Researcher: The target is an EthD domain-containing protein from Mycenaceae.

Target sequence: MASTTIRTDRVRLALLLNRKTGTTVEEFRRYWAEVHGPLIASIEIVKKNLLKYEQAYPNAELQAALKAGGANVPDLDWDGMAILEAESYAKIVETMQNEEFKNLGMADVDKFVSEMRLIPLDLLTVVDK

Starting minibinder sequence: GLREQAAEFFRLLNAGRIADARRAKDQIFEDFERYGKPQATEEDYAILAAVNLFLTWAEIKSR

In silico complex, binder last:
């Protein structure tokens, strides 16, 4: 019998991002990594409130190889996943209400993203090194 | 409550009624500050985060 509880000292949410129509995956990845990421990292409320801001990119080569080998690997309908971590959702609300974050961070998202979907997550940590 | 208010907010937003959605968001936050904050749960804050995010995104796209 094992029972662990959902974490109460961390929250994470994921944003699934689709690139703008007519742009390549390479253009999307370069802008997100080289322009948008540094911009987000420069915002004071982000420095204060977020423990992590991560950009996750599907590994298309590995996915194709595993799929060709017969692994149960799905087709993805998104191009990138932003992962935000904070001590609480209250910290996330504060970040999203912040004028610098809205006017610089979110406005910049509109330059390379066509669609975003929100996935709030419950976390249960089984192994923690 | 907050869930019902958020559902109305998203109905307005998804219908393209951004100005109405902003008024709904303002009412949600006013009520939260006045009545909800002392007993707020992580779910409540997650709802508030979603409301903020999607209103901001819609307003940016509409400009």
């Amino acid at each position: 019998m094992a029972s662990t509880t959902i974490r109460t000292d961390r929250v994470r949410l994921a944003l699934l991002l689709n690139r703008k129509t007519g742009t390549t995956v390479e253009e999307f990845r370069r802008y997100w990594a080289e322009v948008h990421g540094p911009l987000i990292a420069s915002i004071e409320i982000v420095k204060k409130n977020l423990l992590k801001y991560e950009q996750a990119y599907p590994n298309a080569e590995l996915q194709a190889a595993l799929k060709a080998g017969g692994a149960n690997v799905p087709d993805l309908d998104w191009d990138g996943m932003a992962i935000l971590e904070a001590e609480s959702y209250a910290k996330i609300v504060e970040t999203m209400q912040n004028e610098e974050f809205k006017n610089l961070g979110m406005a910049d998202v509109d330059k390379f993203v066509s669609e975003m979907r929100l996935i709030p997550l419950d976390l249960l940590t089984v192994v923690d090194k | 409550g907050l869930r019902e208010q958020a559902a109305e907010f998203f109905r307005l937003l998804n219908a393209g009624r951004i100005a109405d959605a902003r008024r709904a968001k303002d009412q949600i936050f006013e009520d939260f500050e006045r009545y909800g904050k002392p007993q707020a749960t992580e779910e409540d804050y997650a709802i508030l985060a979603a409301v903020n995010l999607f209103l901001t995104w819609a307003e940016i796209k509409s400009r």

Modeller: Every structure and outcome here is a computed view of the interface, and none is a laboratory measurement.

Researcher: With the starting design as the template, the first candidate carries Leu53Asn, in the binder's third helix. How does it fare?

Modeller: It is predicted to be deleterious. Leu53 lies against the target's Met96, Met106 and Met116, while asparagine keeps only Met96. These methionines form a greasy surface, which a short polar amide probably covers poorly.

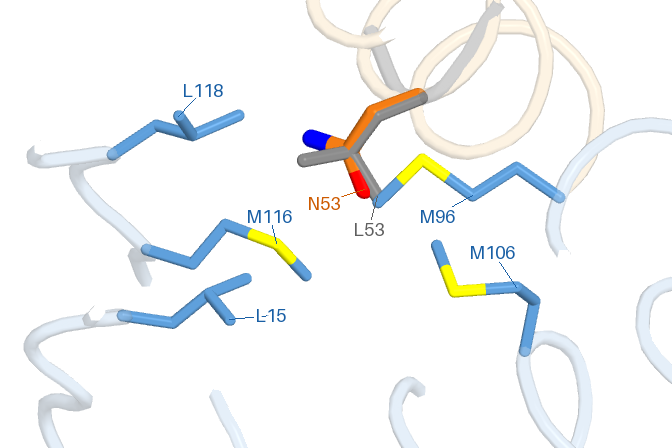
Leu53Asn near the target's Met96, Met106 and Met116, with the old side chain in gray, the new one in orange and target residues in blue. Only one of the repeated predictions is pictured each time, with dashes for its possible hydrogen bonds; the discussion ignores those that don't recur across predictions.

Researcher: What about Glu42Asp, earlier in the same helix?

Modeller: The calculation disfavors it. Glu42 makes a hydrogen bond to the backbone of the target's Tyr89. Aspartate still touches that tyrosine but loses the bond. The charge is the same, so the likely problem is reach: the side chain is a methylene shorter.

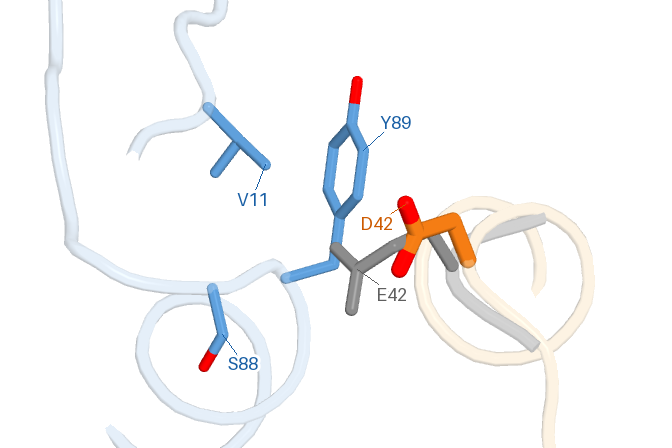
Glu42Asp beside the target's Ser88 and Tyr89.

Researcher: And Ile18Thr, in the binder's second helix?

Modeller: That is predicted to be neutral. Neither residue makes lasting contact with the target, so the added polarity has no obvious way to affect the interface. The template keeps isoleucine.

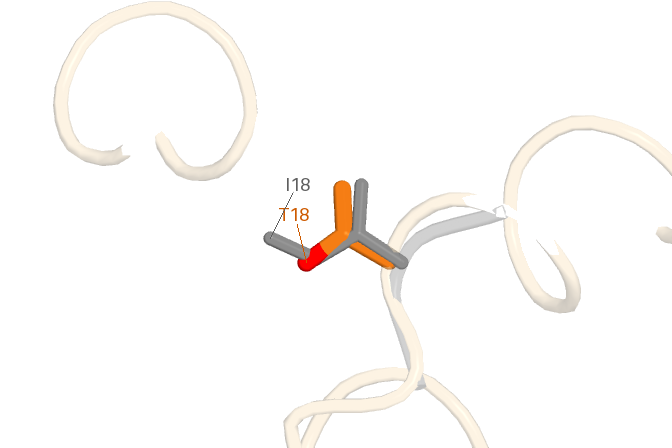
Ile18Thr, with no target residue near enough to be drawn.

Researcher: What does Ile60Gln do, near the end of the third helix?

Modeller: This candidate is expected to be a weaker binder. Ile60 rests against the target's Met106, Ala107 and Asp110, and glutamine retains only Ala107. A flexible side chain with a polar tip seems a poor substitute for compact hydrocarbon on this stretch of target helix.

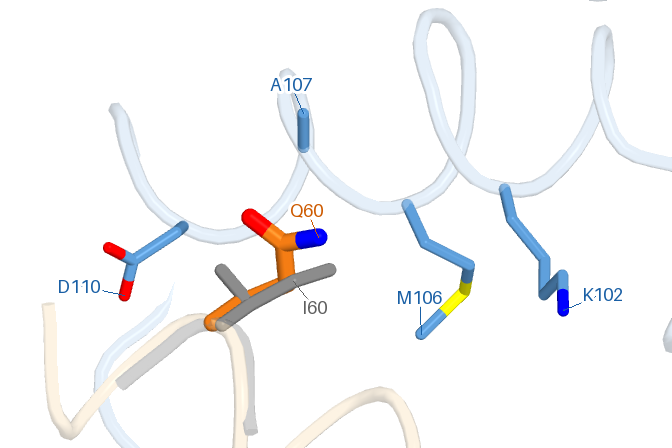
Ile60Gln with the target's Met106, Ala107 and Asp110.

Researcher: How does Trp57Ser turn out?

Modeller: It is computed to be unfavorable. The broad ring system of Trp57 spans the target's Met106, Val109, Asp110, Val113 and Met116, whereas serine only grazes Met106 and Met116. The binder's Lys61 gains a salt bridge with the target's Asp110, but that apparently cannot replace so much nonpolar contact.

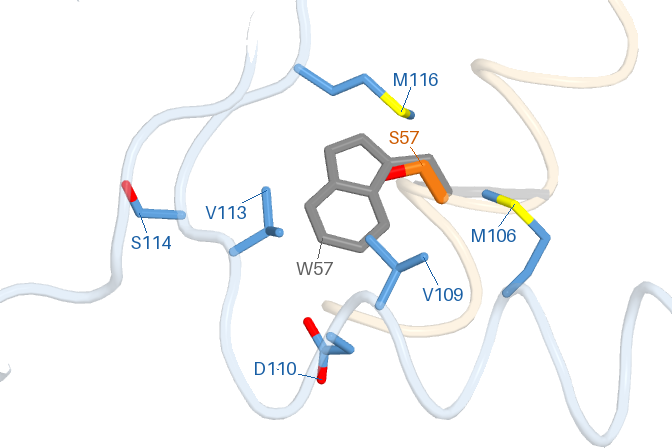
Trp57Ser with the target's Met106, Val109, Asp110, Val113 and Met116.

Researcher: Suppose the binder takes an aromatic ring, with Ile60Phe?

Modeller: That change is disfavored by the calculation. Phenylalanine keeps the target's Met106 and Ala107 and reaches Lys102, but gives up Asp110. Since it is still hydrophobic, I infer that shape matters here too, with a flat ring fitting less well than branched isoleucine.

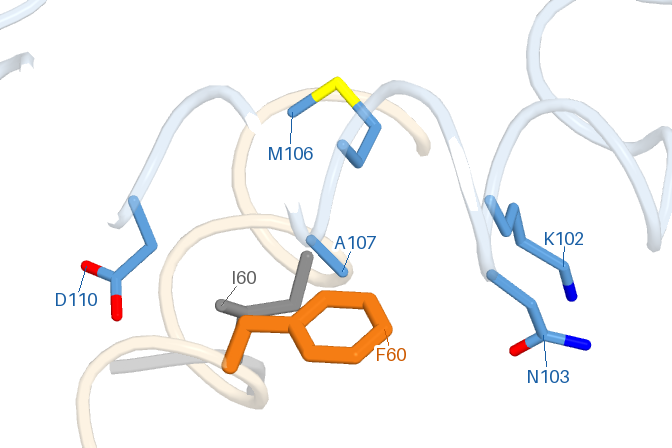
Ile60Phe among the target's Lys102, Met106, Ala107 and Asp110.

Researcher: What comes of Glu43Arg, a charge reversal in the third helix?

Modeller: It is predicted to be beneficial, and this candidate becomes the template. Neither glutamate nor arginine stays in contact with the target, so the contacts do not explain the gain. Position 43 sits among the binder's acidic Glu42 and Asp44, and a positive charge might ease local repulsion, but that is conjecture.

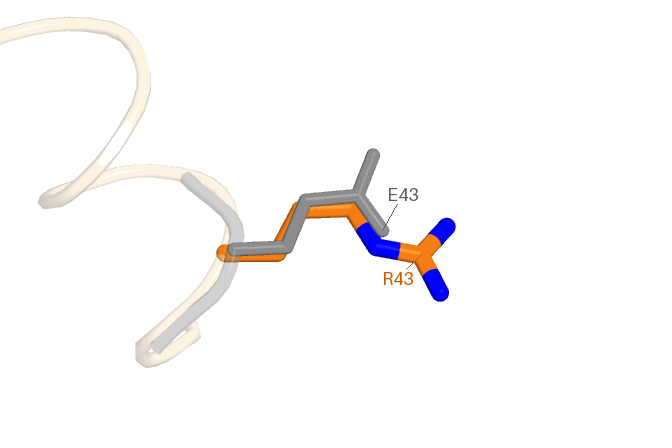
Glu43Arg, with no target residue within drawing distance.

Researcher: With Arg43 in place, what does Ile60Tyr give?

Modeller: A candidate expected to be a much weaker binder. Like phenylalanine, tyrosine meets the target's Lys102, Met106 and Ala107 and lets go of Asp110. It also forms a hydrogen bond to the target's Asn103. A new bond need not be a net gain, since polar groups give up water to make it, and the bulky ring may again fit poorly.

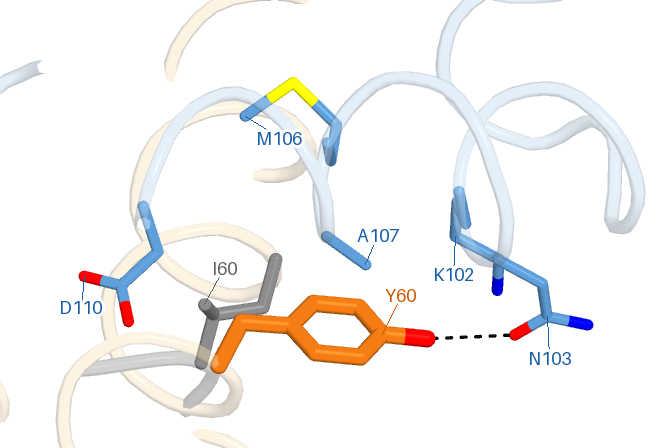
Ile60Tyr with the target's Lys102, Asn103, Met106, Ala107 and Asp110.

Researcher: How about Trp57Asp?

Modeller: It is computed to be strongly unfavorable. Of the target surface that tryptophan covers, aspartate holds only Met116. As with serine, most of the nonpolar contact disappears. Aspartate also brings a negative charge to a largely hydrophobic patch near the target's Asp110, which plausibly adds to the cost.

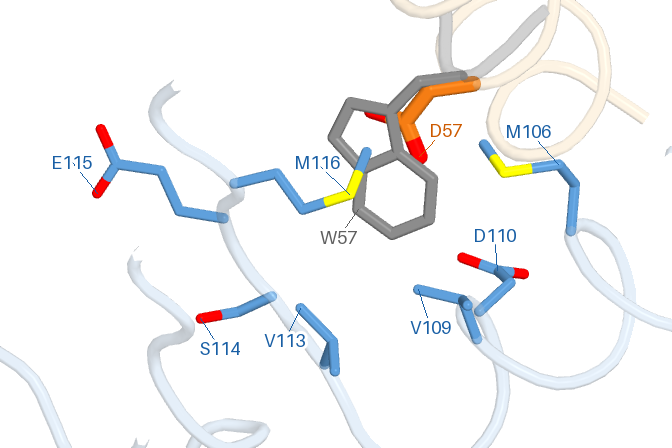
Trp57Asp with the target's Met106, Val109, Asp110, Val113 and Met116.

Researcher: What happens with Tyr45Gly, in the early part of the third helix?

Modeller: The calculation strongly disfavors it. In the template, Tyr45 lies across the target's Tyr89, Ala90 and Val93. With glycine, the binder cannot be placed reliably, so its contacts are uncertain. Removing the ring probably takes away an anchor, and glycine's flexibility may also loosen the helix.

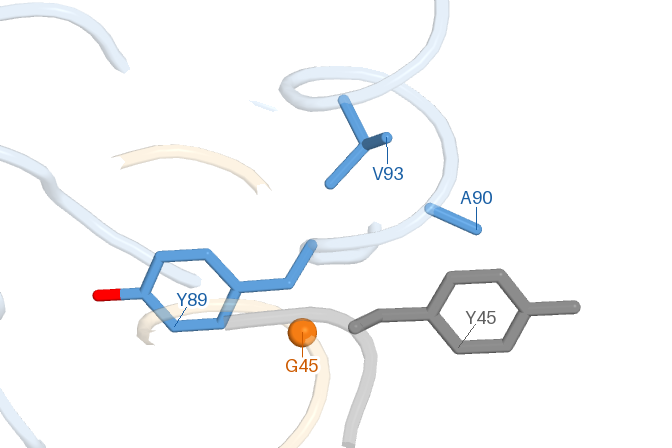
Tyr45Gly near the target's Tyr89, Ala90 and Val93.

Researcher: And Leu48Tyr, a turn further along?

Modeller: That is predicted to be deleterious. Leu48 only brushes the target's Val93 in the template. Tyrosine makes fuller contact, but the binder's Phe29 loses its own hold on that valine. The larger side chain may simply displace a neighbor that already does the job.

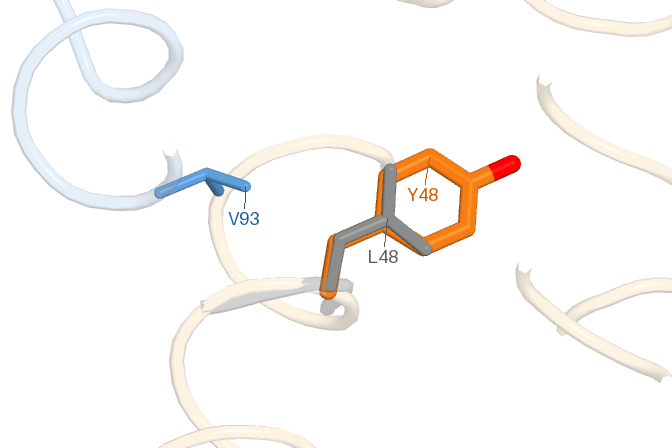
Leu48Tyr next to the target's Val93.

Researcher: What is the prediction for Ile60Thr?

Modeller: The change is computed to be unfavorable. Threonine keeps the target's Asp110 but loses Met106 and Ala107. It branches at the same carbon as isoleucine, yet is smaller and more polar. Together with glutamine and the aromatics, this suggests that the site prefers a medium-sized aliphatic side chain.

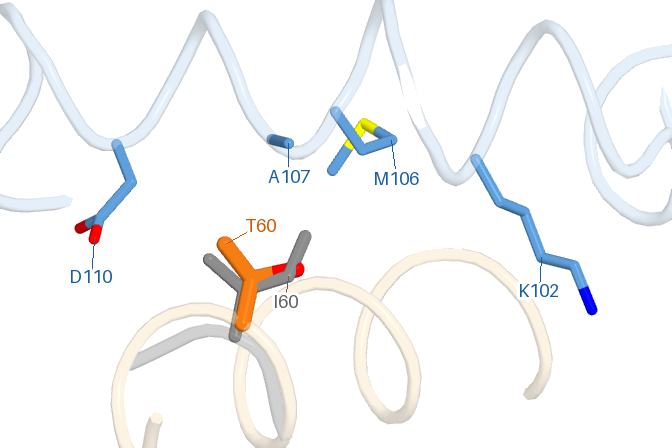
Ile60Thr with the target's Met106, Ala107 and Asp110.

Researcher: Over in the second helix, what does Phe29Tyr do?

Modeller: This candidate is expected to bind more weakly. Both rings touch the target's Val93 and Gln97, so the contacts offer no explanation. The added hydroxyl may be awkward to accommodate without a hydrogen-bonding partner, though that is only an inference.

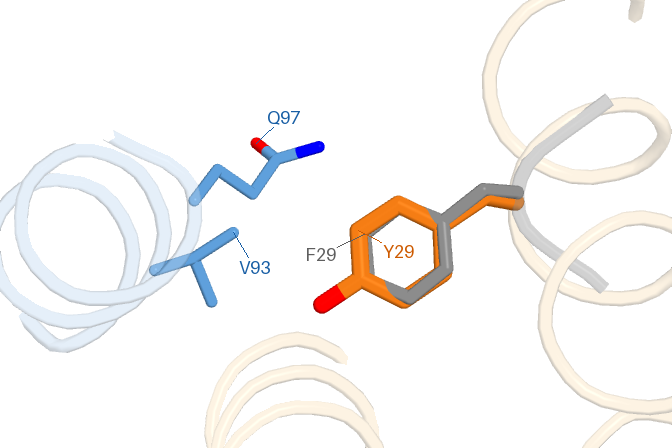
Phe29Tyr against the target's Val93 and Gln97.

Researcher: How does Asn52Gln fare, midway along the third helix?

Modeller: It is favored by the calculation and joins Arg43 in the template. Asn52 only just reaches the target's Met96 and Gln97, while glutamine settles against both. The extra methylene probably closes the gap, and the retained amide suits a spot that is partly polar.

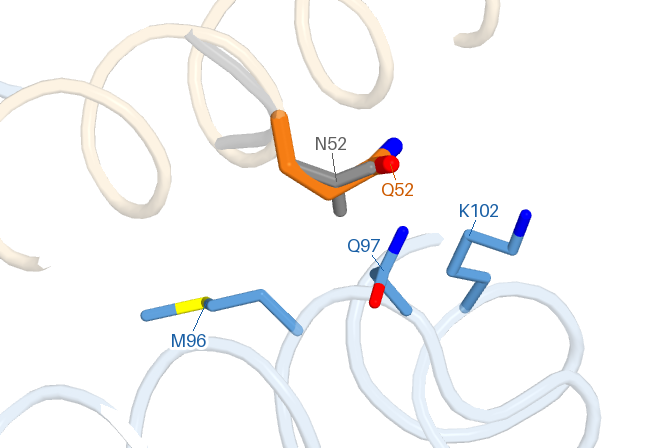
Asn52Gln beside the target's Met96 and Gln97.

Researcher: On that template, what is the effect of Ala49Phe?

Modeller: It is predicted to be neutral, so alanine stays. Ala49 sits against the target's Ile92 and Val93. Phenylalanine keeps Ile92, loses Val93 and extends to Leu13, Tyr89, Met96 and Leu118. Meanwhile, the binder's Trp57 loses the target's Met106. There seems to be room for the ring, but its gains may be offset by those losses.

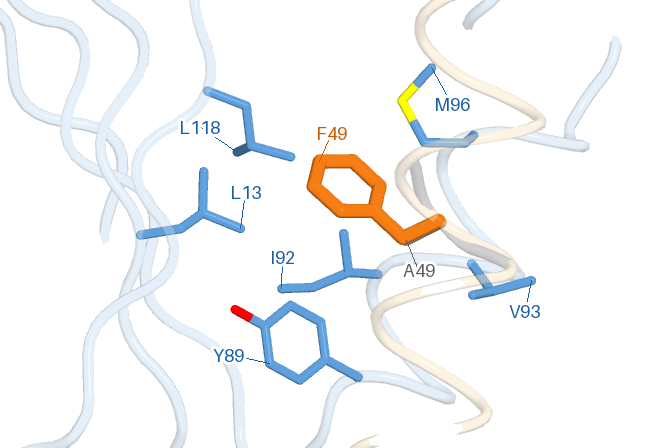
Ala49Phe among the target's Leu13, Tyr89, Ile92, Val93, Met96 and Leu118.

Researcher: What about Leu53Ile, which swaps one isomer for another?

Modeller: The calculation disfavors it. Like asparagine, isoleucine keeps the target's Met96 but loses Met106 and Met116, and the binder's Trp57 also parts from Met106. Hydrophobicity alone is therefore unlikely to be enough. Leucine carries its branched methyl groups farther from the backbone, which seems to let it reach across the methionine cluster.

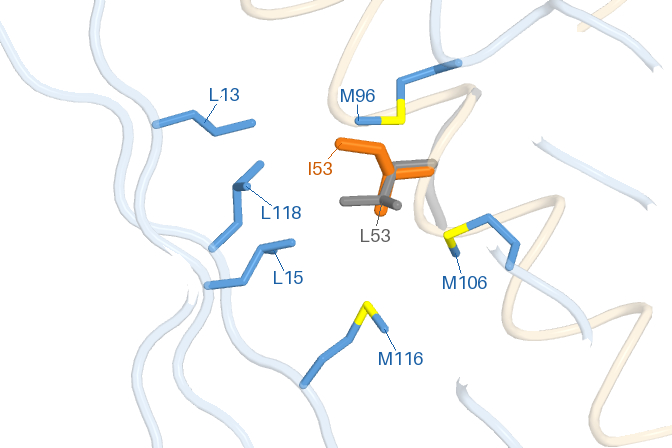
Leu53Ile with the target's Met96, Met106 and Met116.

Researcher: And Tyr45Met?

Modeller: That candidate is expected to be a weaker binder. Methionine touches the same target residues as tyrosine, namely Tyr89, Ala90 and Val93, so the identity of the partners does not account for it. A rigid, flat ring may cover them more effectively than a flexible chain does.

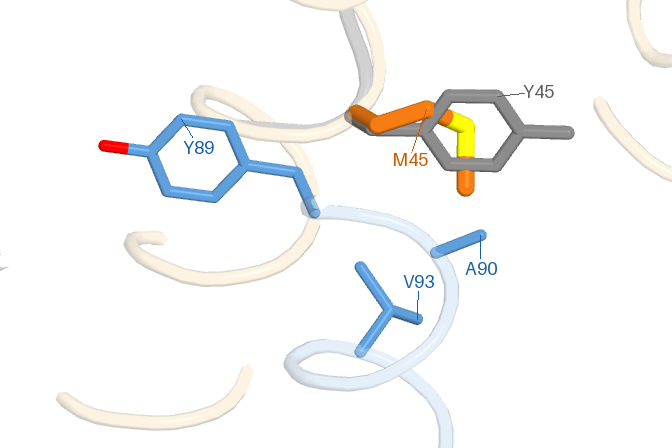
Tyr45Met against the target's Tyr89, Ala90 and Val93.

Researcher: At the neighboring position, how does Ala46Trp come out?

Modeller: It is computed to be unfavorable. Ala46 touches the target's Tyr89, and tryptophan adds Leu118 and Pro120. The binder's Leu48 also gains contact with the target's Val93, but its Glu42 comes away from the target's Ser88. The bulk may shift the helix into a poorer fit despite the wider contact.

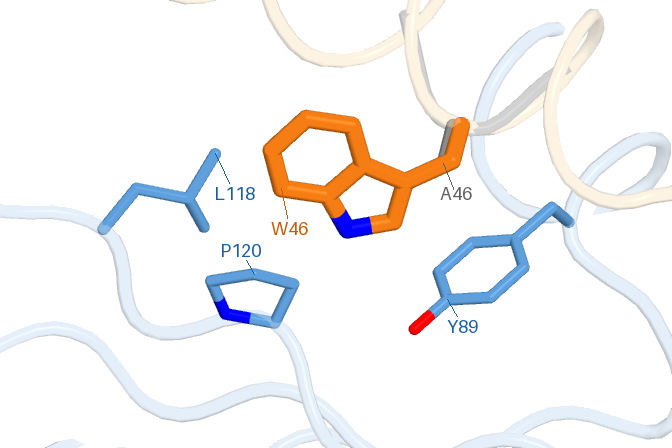
Ala46Trp with the target's Tyr89, Leu118 and Pro120.

Researcher: What does Tyr45Pro do?

Modeller: It is predicted to be highly deleterious. Proline keeps the target's Tyr89 but loses Ala90 and Val93. The binder's Glu42 also loses both its contact with Ser88 and its hydrogen bond to the Tyr89 backbone. Proline lacks the amide hydrogen used in helical bonding, so it may distort this region as well as removing the ring that all the variants here lack.

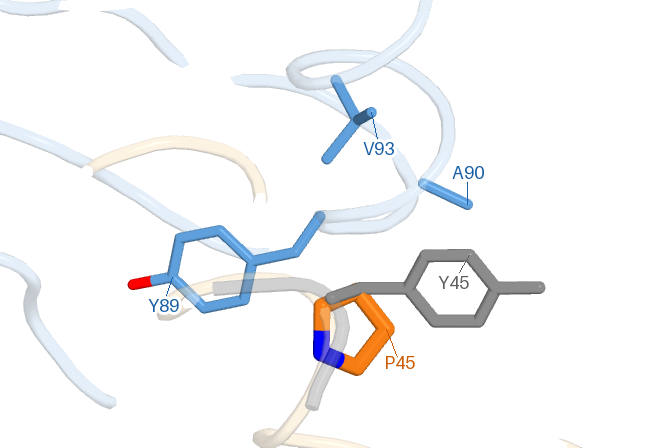
Tyr45Pro near the target's Tyr89, Ala90 and Val93.

Researcher: Which design comes out best overall?

Modeller: The template carrying Glu43Arg and Asn52Gln. It is expected to be a much stronger binder than the starting design, and its interface is predicted with confidence.

Final sequence: GLREQAAEFFRLLNAGRIADARRAKDQIFEDFERYGKPQATERDYAILAAVQLFLTWAEIKSR

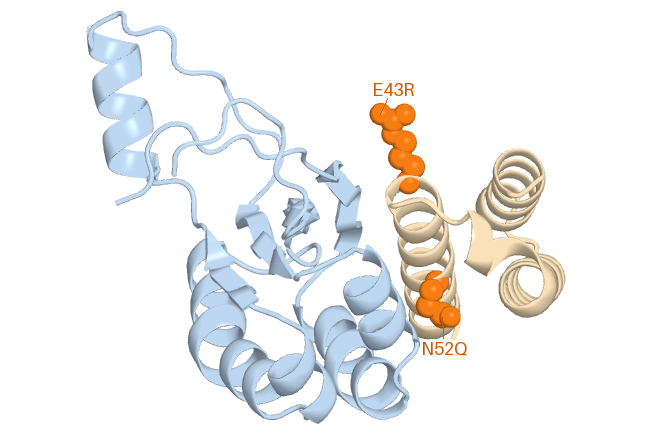
The whole final complex, with the target in pale blue, the binder in pale orange and the side chains that differ from the start as orange spheres.

Researcher: So what does this target want from a binder?

Modeller: The predictions favor a helix laid along a mostly hydrophobic surface, with closely matched side chains. At one end, the binder needs the reach of Glu42 to bond with the backbone of the target's Tyr89, and the ring of Tyr45 to cover Tyr89, Ala90 and Val93. Further along, the calculations prefer Leu53 against the target's methionine cluster, the broad Trp57 over Met106, Val109, Val113 and Met116, and the aliphatic Ile60 beside Met106, Ala107 and Asp110.

Around that core, they favor the binder's Gln52 for reaching the target's Met96 and Gln97, an unsubstituted ring at Phe29, and Arg43 for reasons the contacts leave open. The binder's Phe54 and Thr56 also meet the target, but no candidate tests them.

The predictions argue against small or polar replacements at binder positions 53, 57 and 60, and against giving up tyrosine at 45, especially for glycine or proline. Extra bulk is disfavored at 46, 48 and 60 and brings no gain at 49. Before valuing a new contact, check what the neighboring residues lose to make room for it.